The binder covered two parts of its target, a DUF2132 domain-containing protein: a helical face mixing hydrophobic and charged side chains, and a C-terminal loop carrying aromatic and aliphatic ones.

Target sequence: MHHDPLHGVKLAEILTLLEKTLGWKTMGETLNINCFINHPRLKSSLTFLRKTPWARTKVEILYLKTFHAHHPATKKLVRNLIEQKKNNTPQKAPEADTFNWPNLKNK

Starting design, a 76-residue minibinder with three helices: QSSSISKKQLKEMFSAFRILKLYYRLTDNPEIRRELLEGMRYAKKQFLEVDPDEIEELIKAIRRFLNRMFWKILID

Folding the sequences together gives this model.
Amino acid sequence: MHHDPLHGVKLAEILTLLEKTLGWKTMGETLNINCFINHPRLKSSLTFLRKTPWARTKVEILYLKTFHAHHPATKKLVRNLIEQKKNNTPQKAPEADTFNWPNLKNK
Amino acid sequence: QSSSISKKQLKEMFSAFRILKLYYRLTDNPEIRRELLEGMRYAKKQFLEVDPDEIEELIKAIRRFLNRMFWKILID
Repeated sequence: MHHDPLHGVKLAEILTLLEKTLGWKTMGETLNINCFINHPRLKSSLTFLRKTPWARTKVEILYLKTFHAHHPATKKLVRNLIEQKKNNTPQKAPEADTFNWPNLKNK
Repeated sequence: QSSSISKKQLKEMFSAFRILKLYYRLTDNPEIRRELLEGMRYAKKQFLEVDPDEIEELIKAIRRFLNRMFWKILID
């Protein structure tokens, strides 16, 4: 039956919808995926994602949060994908540094 | 007065605001949403008021803020 918003959805469809909605630059900057910034093409991006599980996971999370944010299954799916990515992600969480806006000169 | 914001810098600023709006949609966590809204309001105010010579530093600060917020969304 209908198990989740990712069921039966092809990676090419995900990437096409994201690109049409956000554009390659936004996707690459949001996900920190260089091939979306440098000469992005659908075919080459699909090839990269199929070979690169951490990147595919980021794309799937972005898809779910962009198009299925209010679907009942989305929070659990995103949590599961984040747990999978956490096991394969660099161990450093962002340094627990306090972000501060700089004091900039006004006009 | 001799300096002005470049077209590239304008595009980077508008892209940053678009990403802030996207991050707001990526989370239901009210604390994270509040930080995003506050950051967006601050960044907009700075963009309007800051000396054009300081725009590059503003862009860098917004990028650091975006990176911090993305990690918060991801870990949440």

All structures and outcomes here were computed, with predicted complexes judged at their interface, and none was measured.

## Candidate 1

The changes were Asp51→Tyr + Ile73→Tyr + Leu74→Arg. Asp51, in a binder loop, had paired backbones with target Lys105. On helix 3, Ile73 had grazed target Lys65 and Leu74 had rested on target Ile61.

The calculation disfavored the set and gave no reliable pose. Placing a charge against an isoleucine may have contributed, but no change was tested alone.

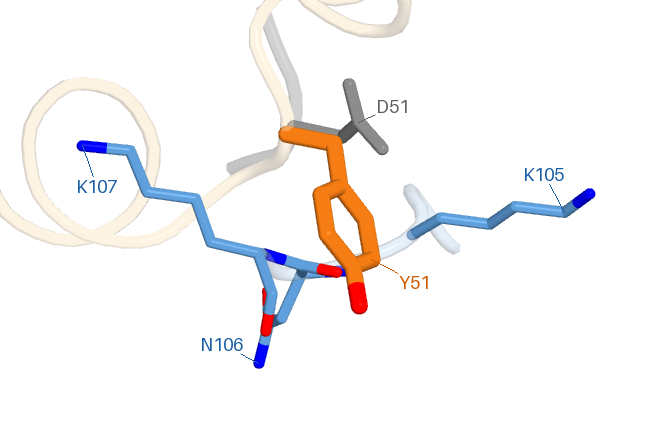
Asp51→Tyr is overlaid on the earlier pose, with the old side chain gray, the new one orange and target Lys105, Asn106 and Lys107 blue. The close-ups each come from a single predicted structure, whose polar contacts are dashed; only those that persist from model to model count as bonds in the text.

## Candidate 2

Next came Ile19→Val + Leu22→Met + Ala61→Lys. On helix 1, Ile19 had contacted target Glu29 and Leu22 had brushed target Thr26 and Thr30. Helix 3's Ala61 had sat against target Trp101 and Pro102.

This candidate was disfavored and could not be placed with confidence. Lysine was possibly too long for alanine's space.

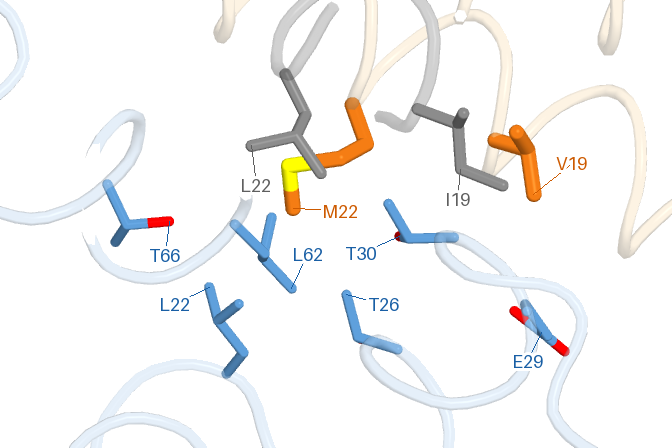
Leu22→Met + Ile19→Val are shown near target Thr26, Glu29 and Thr30.

## Candidate 3

Glu54→Gln + Ala61→Gly + Ile62→Ala altered helix 3. Glu54 had lain against target Leu104 and Lys105, and the other two had met target Trp101.

The calculation disfavored them, leaving the binding mode uncertain. Shorter side chains probably gave the tryptophan less cover, and glycine may have loosened the helix.

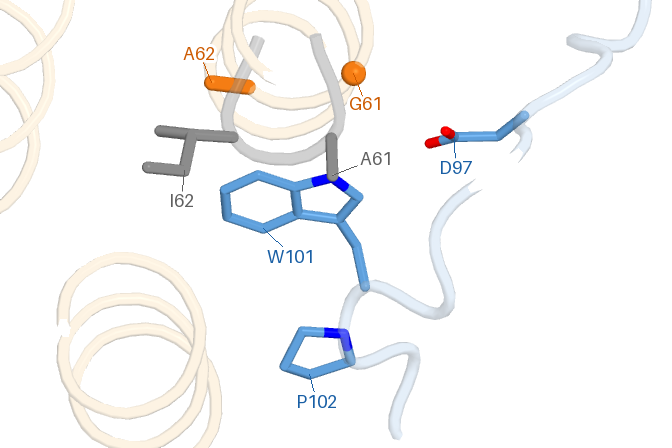
Ala61→Gly + Ile62→Ala appear beside target Trp101 and Pro102.

## Candidate 4

Leu26→Phe + Ile75→Ser replaced residues on helices 1 and 3 that had lacked consistent target contacts.

The calculation was essentially indifferent, so the start remained the working design. Phe26 reached target Leu62 and Lys65, with a backbone hydrogen bond to the latter, while Ser75 found no lasting partner. Binder Phe70 lost touch with target Thr30, perhaps cancelling the gain.

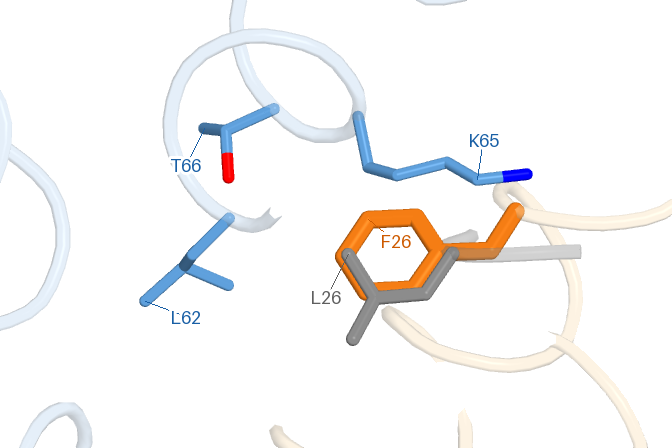
Leu26→Phe is drawn with target Leu62, Lys65 and Thr66.

## Candidate 5

Leu22→Phe came alone, at the helix 1 position that had only skimmed target Thr26 and Thr30.

It was favored by the calculation and entered the working design. The ring settled against the target's own Leu22 and Leu62, suggesting that it reached a hydrophobic patch the smaller leucine could not.

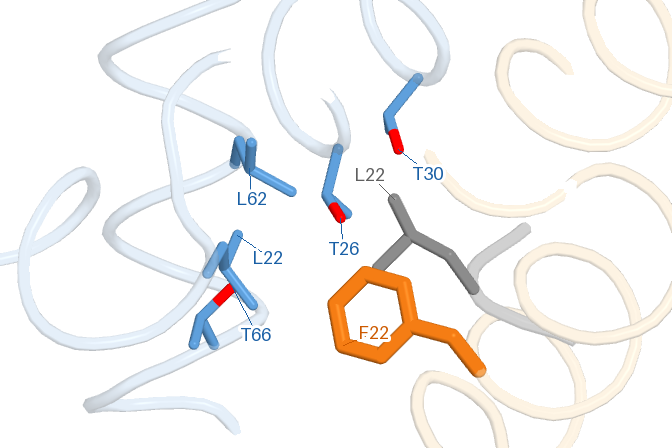
Binder Leu22→Phe is shown among target Leu22, Thr26, Thr30 and Leu62.

## Candidate 6

Tyr23→Phe + Tyr42→Trp exchanged two aromatics. Tyr23 on helix 1 had touched target Thr30 and hydrogen-bonded to its backbone, and Tyr42 on helix 2 had leaned on target Trp101.

The pair was strongly disfavored, and no dependable pose emerged. Either the missing hydroxyl or crowding at the target's tryptophan could have been responsible.

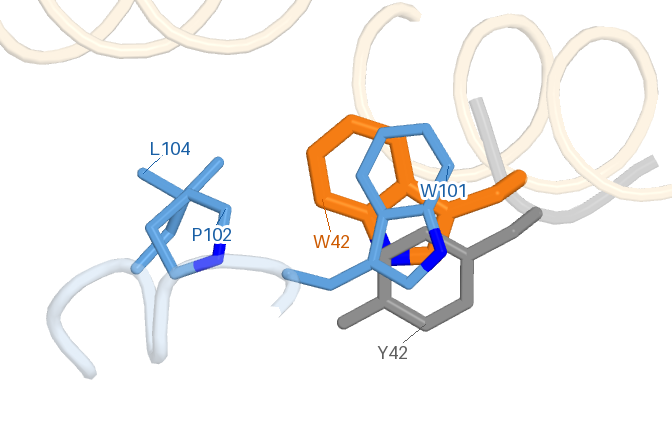
Tyr42→Trp appears with target Trp101, Pro102 and Leu104.

## Candidate 7

This candidate carried Leu26→Asn + Arg68→Gly. In the working design, Leu26 had contacted target Lys65. Arg68 on helix 3 had lain along target Ala96 and Phe99, hydrogen-bonding to the alanine's backbone.

The calculation disfavored it, with no trustworthy placement. Both replacements offered less packing surface and suited a helix less, which plausibly hurt.

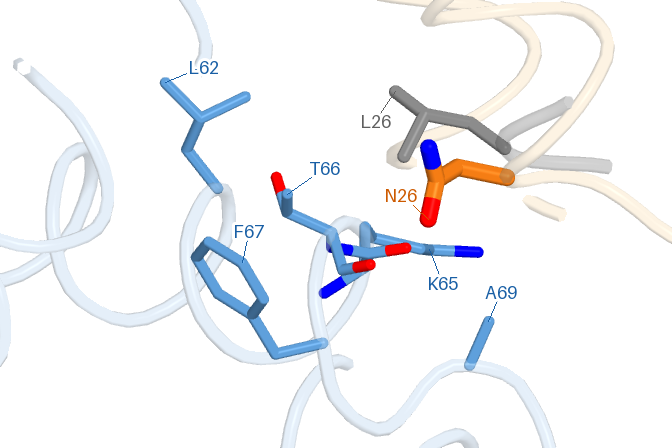
Leu26→Asn is shown near target Leu62, Lys65 and Thr66.

## Candidate 8

Leu48→Val + Leu58→Met changed helices 2 and 3. Leu48 had made a backbone hydrogen bond to target Lys107, and Leu58 had touched target Leu104.

Neither favored nor disfavored, the pair was not kept. Both contacts survived, and binder Tyr42 gained a hydrogen bond to the backbone of target Pro102. Methionine apparently stood in for leucine, while the bond at 48 needed no particular side chain.

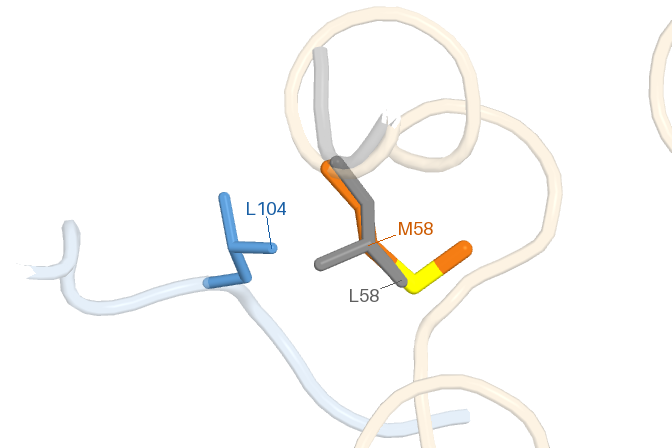
Leu58→Met is drawn beside target Leu104, with the old binder laid onto the new pose.

## Candidate 9

In Gln46→Met + Phe65→Tyr, the helix 2 glutamine had scarcely reached target Leu104, and the helix 3 phenylalanine had met target Phe99 and Trp101.

The result was about level, and the working design stood. Met46 packed against target Leu104, Tyr65 kept both aromatic partners, and binder Asp28 gained a hydrogen bond to target His70. The contacts did not explain why these additions brought no benefit.

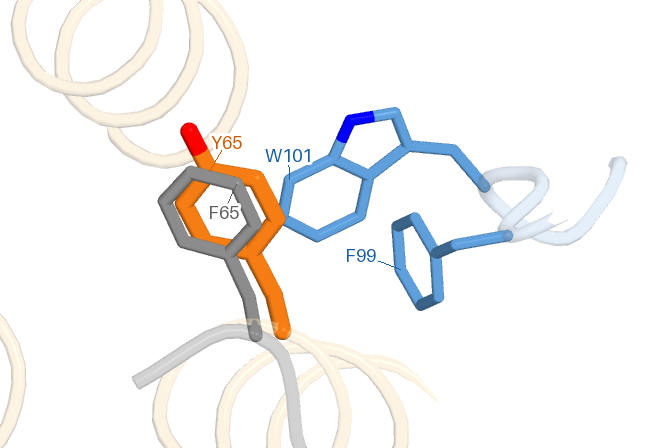
Phe65→Tyr appears with target Phe99 and Trp101.

## Candidate 10

Ile19→Thr + Trp71→Tyr + Leu74→Ile spanned helices 1 and 3. Ile19 had touched target Glu29; Trp71, target Lys58, Lys85 and Pro94; and Leu74, target Ile61 and Ile82.

The calculation favored the trio, which was carried forward. Thr19 hydrogen-bonded to target Glu29 and contacted target Thr26, Tyr71 lay on target Ala93 and Pro94, and Ile74 kept leucine's partners. Binder Phe70 picked up target Leu62, while binder Arg18 lost a hydrogen bond to target Thr26. Offering the glutamate a hydroxyl may have helped, though that change was not isolated.

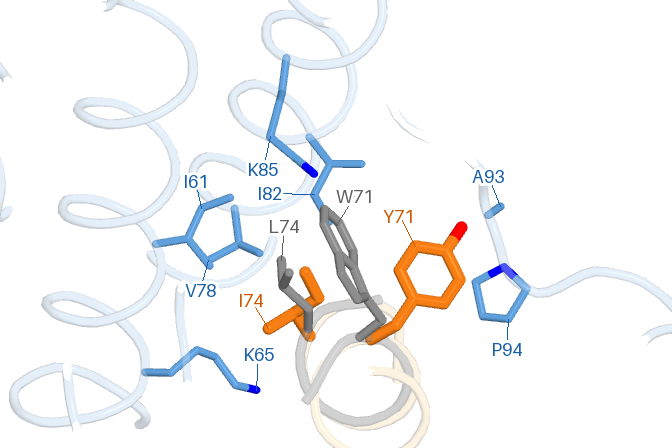
Leu74→Ile + Trp71→Tyr are shown with target Ile61, Ile82, Ala93 and Pro94.

## Candidate 11

Tyr71→Leu + Ile73→Trp sat near the end of helix 3. Tyr71 had covered target Ala93 and Pro94, and Ile73 had lightly touched target Lys65.

These were disfavored. Leu71 shifted to target Ala96, and Trp73 engaged target Leu62 and Lys65, with a backbone hydrogen bond to the lysine. However, binder Phe22 lost target Leu62, and binder Thr19 lost its bond to target Glu29. The new contacts seemingly displaced more useful ones.

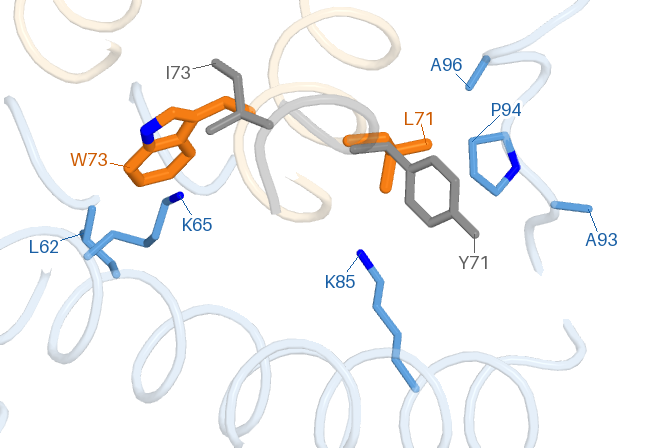
Tyr71→Leu + Ile73→Trp appear near target Leu62, Lys65, Pro94 and Ala96.

## Candidate 12

Phe22→Trp + Tyr23→Arg changed neighbors on helix 1. Phe22 had occupied the target's Leu22 and Leu62 patch, and Tyr23 had touched and hydrogen-bonded to target Thr30.

The calculation disfavored this heavily. Trp22 traded target Leu62 for Thr26, while Arg23 stayed on target Thr30 and bonded to the backbone there and at target Glu29. Binder Phe70 also left target Leu62, although binder Leu26 gained it and Ile73 gained target Lys65. The extra hydrogen bonding presumably could not offset rearranged packing and a charge at the interface.

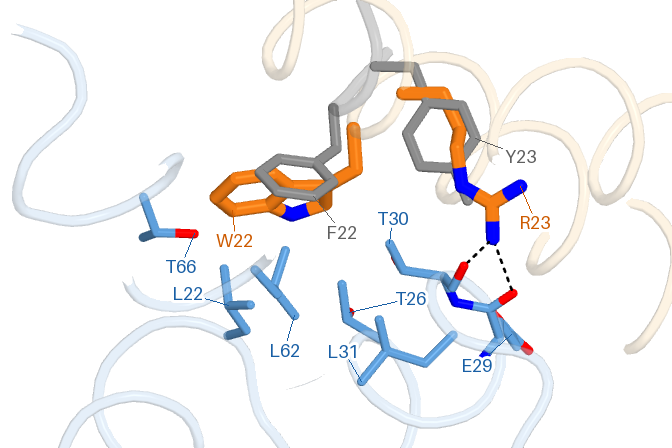
Phe22→Trp + Tyr23→Arg are drawn with target Leu22, Thr26, Glu29, Thr30 and Leu62.

## Candidate 13

Ala16→Leu + Tyr23→Phe also lay on helix 1. Ala16 had hardly reached target Glu29, and Tyr23 had held target Thr30 through packing and a hydrogen bond.

Strongly favored by the calculation, this became the working design. Leu16 lay against target Glu29, and Phe23 stayed on target Thr30 without the hydrogen bond. Added nonpolar contact, one less hydroxyl to desolvate, or both could explain the gain. In hindsight, Tyr42→Trp looked the likelier problem in candidate 6.

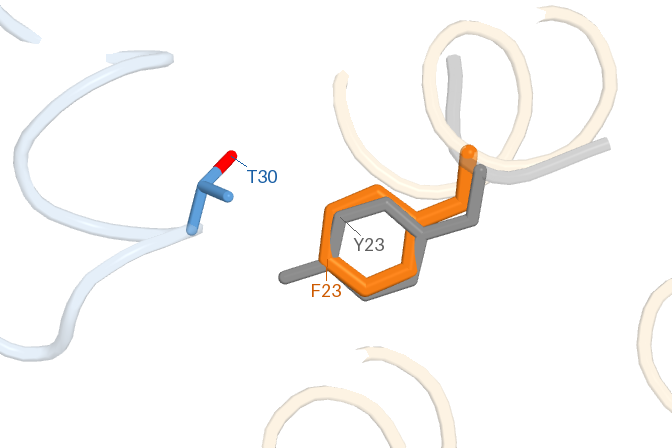
Tyr23→Phe is shown beside target Thr30.

## Candidate 14

Phe23→Leu + Leu26→Trp + Ala61→Trp followed. Phe23 had contacted target Thr30; Leu26, target Lys65; and Ala61, target Trp101 and Pro102.

The set was disfavored by a wide margin and yielded no convincing pose. Tryptophan at 61 may have crowded the target's loop, but the other changes could have shared the blame.

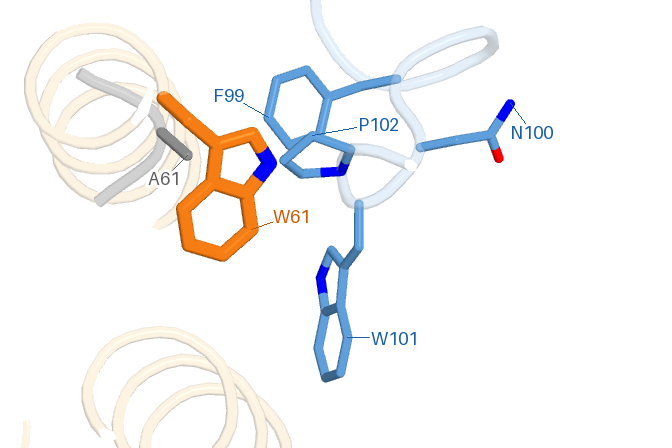
Ala61→Trp appears with target Phe99, Trp101 and Pro102.

## Candidate 15

The changes here were Glu49→Ile + Ile73→Val. Glu49, ending helix 2, had paired backbones with target Lys107, and Ile73 had grazed target Lys65.

The calculation sharply disfavored them. Yet Ile49 kept the pairing and added target Asn106, Val73 made a backbone hydrogen bond to target Lys65, and binder Phe70 gained target Lys58. These contacts left the result unexplained, though losing a negative charge near the target's lysine-rich end was one possible cause.

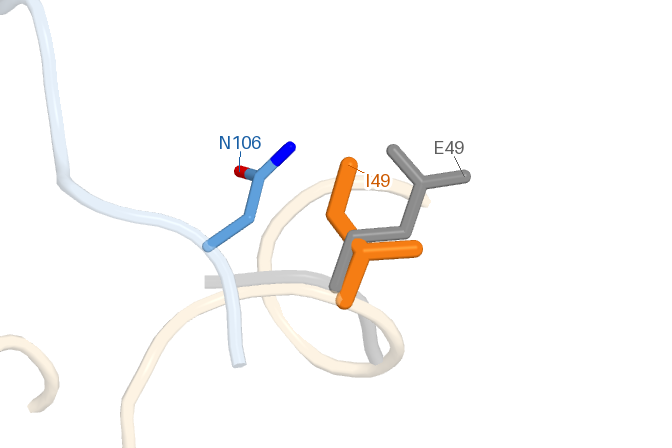
Glu49→Ile is drawn next to target Asn106.

## Candidate 16

Val50→Ile + Phe65→Met replaced a loop residue that had touched target Leu104 and the ring that had met target Phe99 and Trp101.

This pair was disfavored, although both replacements kept the same partners. Flexible methionine perhaps matched the two target aromatics less well than phenylalanine or tyrosine had.

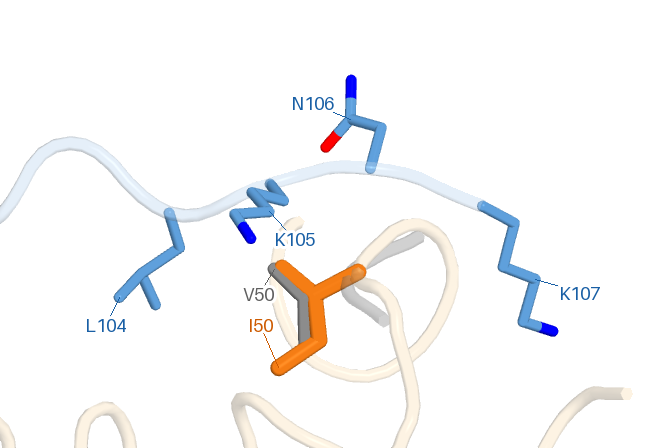
Val50→Ile is shown with target Leu104 through Lys107.

## Candidate 17

Glu12→Asp + Arg68→Phe altered helices 1 and 3. Glu12 had only brushed target Glu29, and Arg68 had rested on target Phe99.

The calculation favored the pair, and both were kept. Asp12 formed a salt bridge with target Lys25, and Phe68 spread across target Asp97, Thr98 and Phe99. Binder Leu26 and Asn67 gained target Leu62 and Asn32, respectively. Charge pairing and broader cover of the loop may each have contributed.

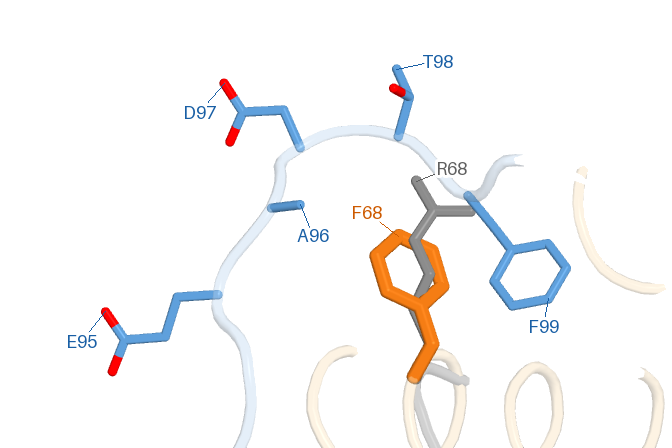
Arg68→Phe appears alongside target Asp97, Thr98 and Phe99.

## What the predictions favored

Candidate 17 was the best overall, strongly favored over the start. It carried Glu12→Asp + Ala16→Leu + Ile19→Thr + Leu22→Phe + Tyr23→Phe + Arg68→Phe + Trp71→Tyr + Leu74→Ile.

Final sequence: QSSSISKKQLKDMFSLFRTLKFFYRLTDNPEIRRELLEGMRYAKKQFLEVDPDEIEELIKAIRRFLNFMFYKIIID

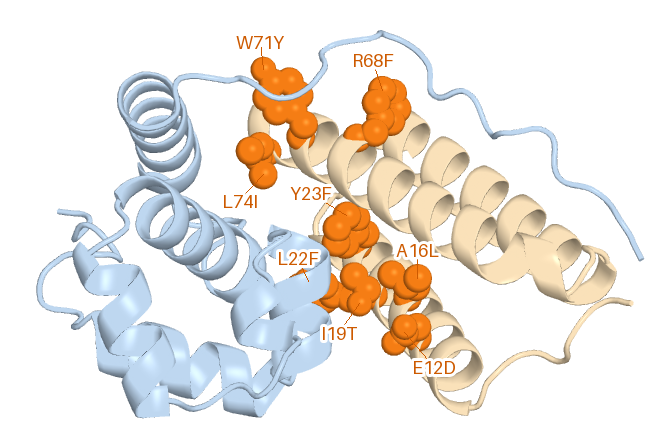
The final complex is shown with the target pale blue, the binder pale orange and side chains that differ from the start as orange spheres.

On the target's helical face, the predictions favored phenylalanine at binder position 22 against the leucine patch, the only change tested alone. In combinations, they favored hydrophobic Leu16, Phe23 and Ile74, with Thr19 and Asp12 as polar partners for target Glu29 and Lys25.

Along the target's loop, the favored design placed aromatics at binder positions 42, 65 and 68 around target Phe99 and Trp101, beside a small Ala61 and an aliphatic Ile62. Nonpolar side chains at 50 and 58 covered target Leu104, while 48, 49 and 51 supplied backbone hydrogen bonds.

The changes to avoid were less certain because they came in groups. The predictions disfavored sets that put tryptophan at binder positions 22, 26, 42 or 73 or arginine at 23 or 74, replaced Ala61, introduced glycine into helix 3, or removed the acid at 49 or the ring at 65.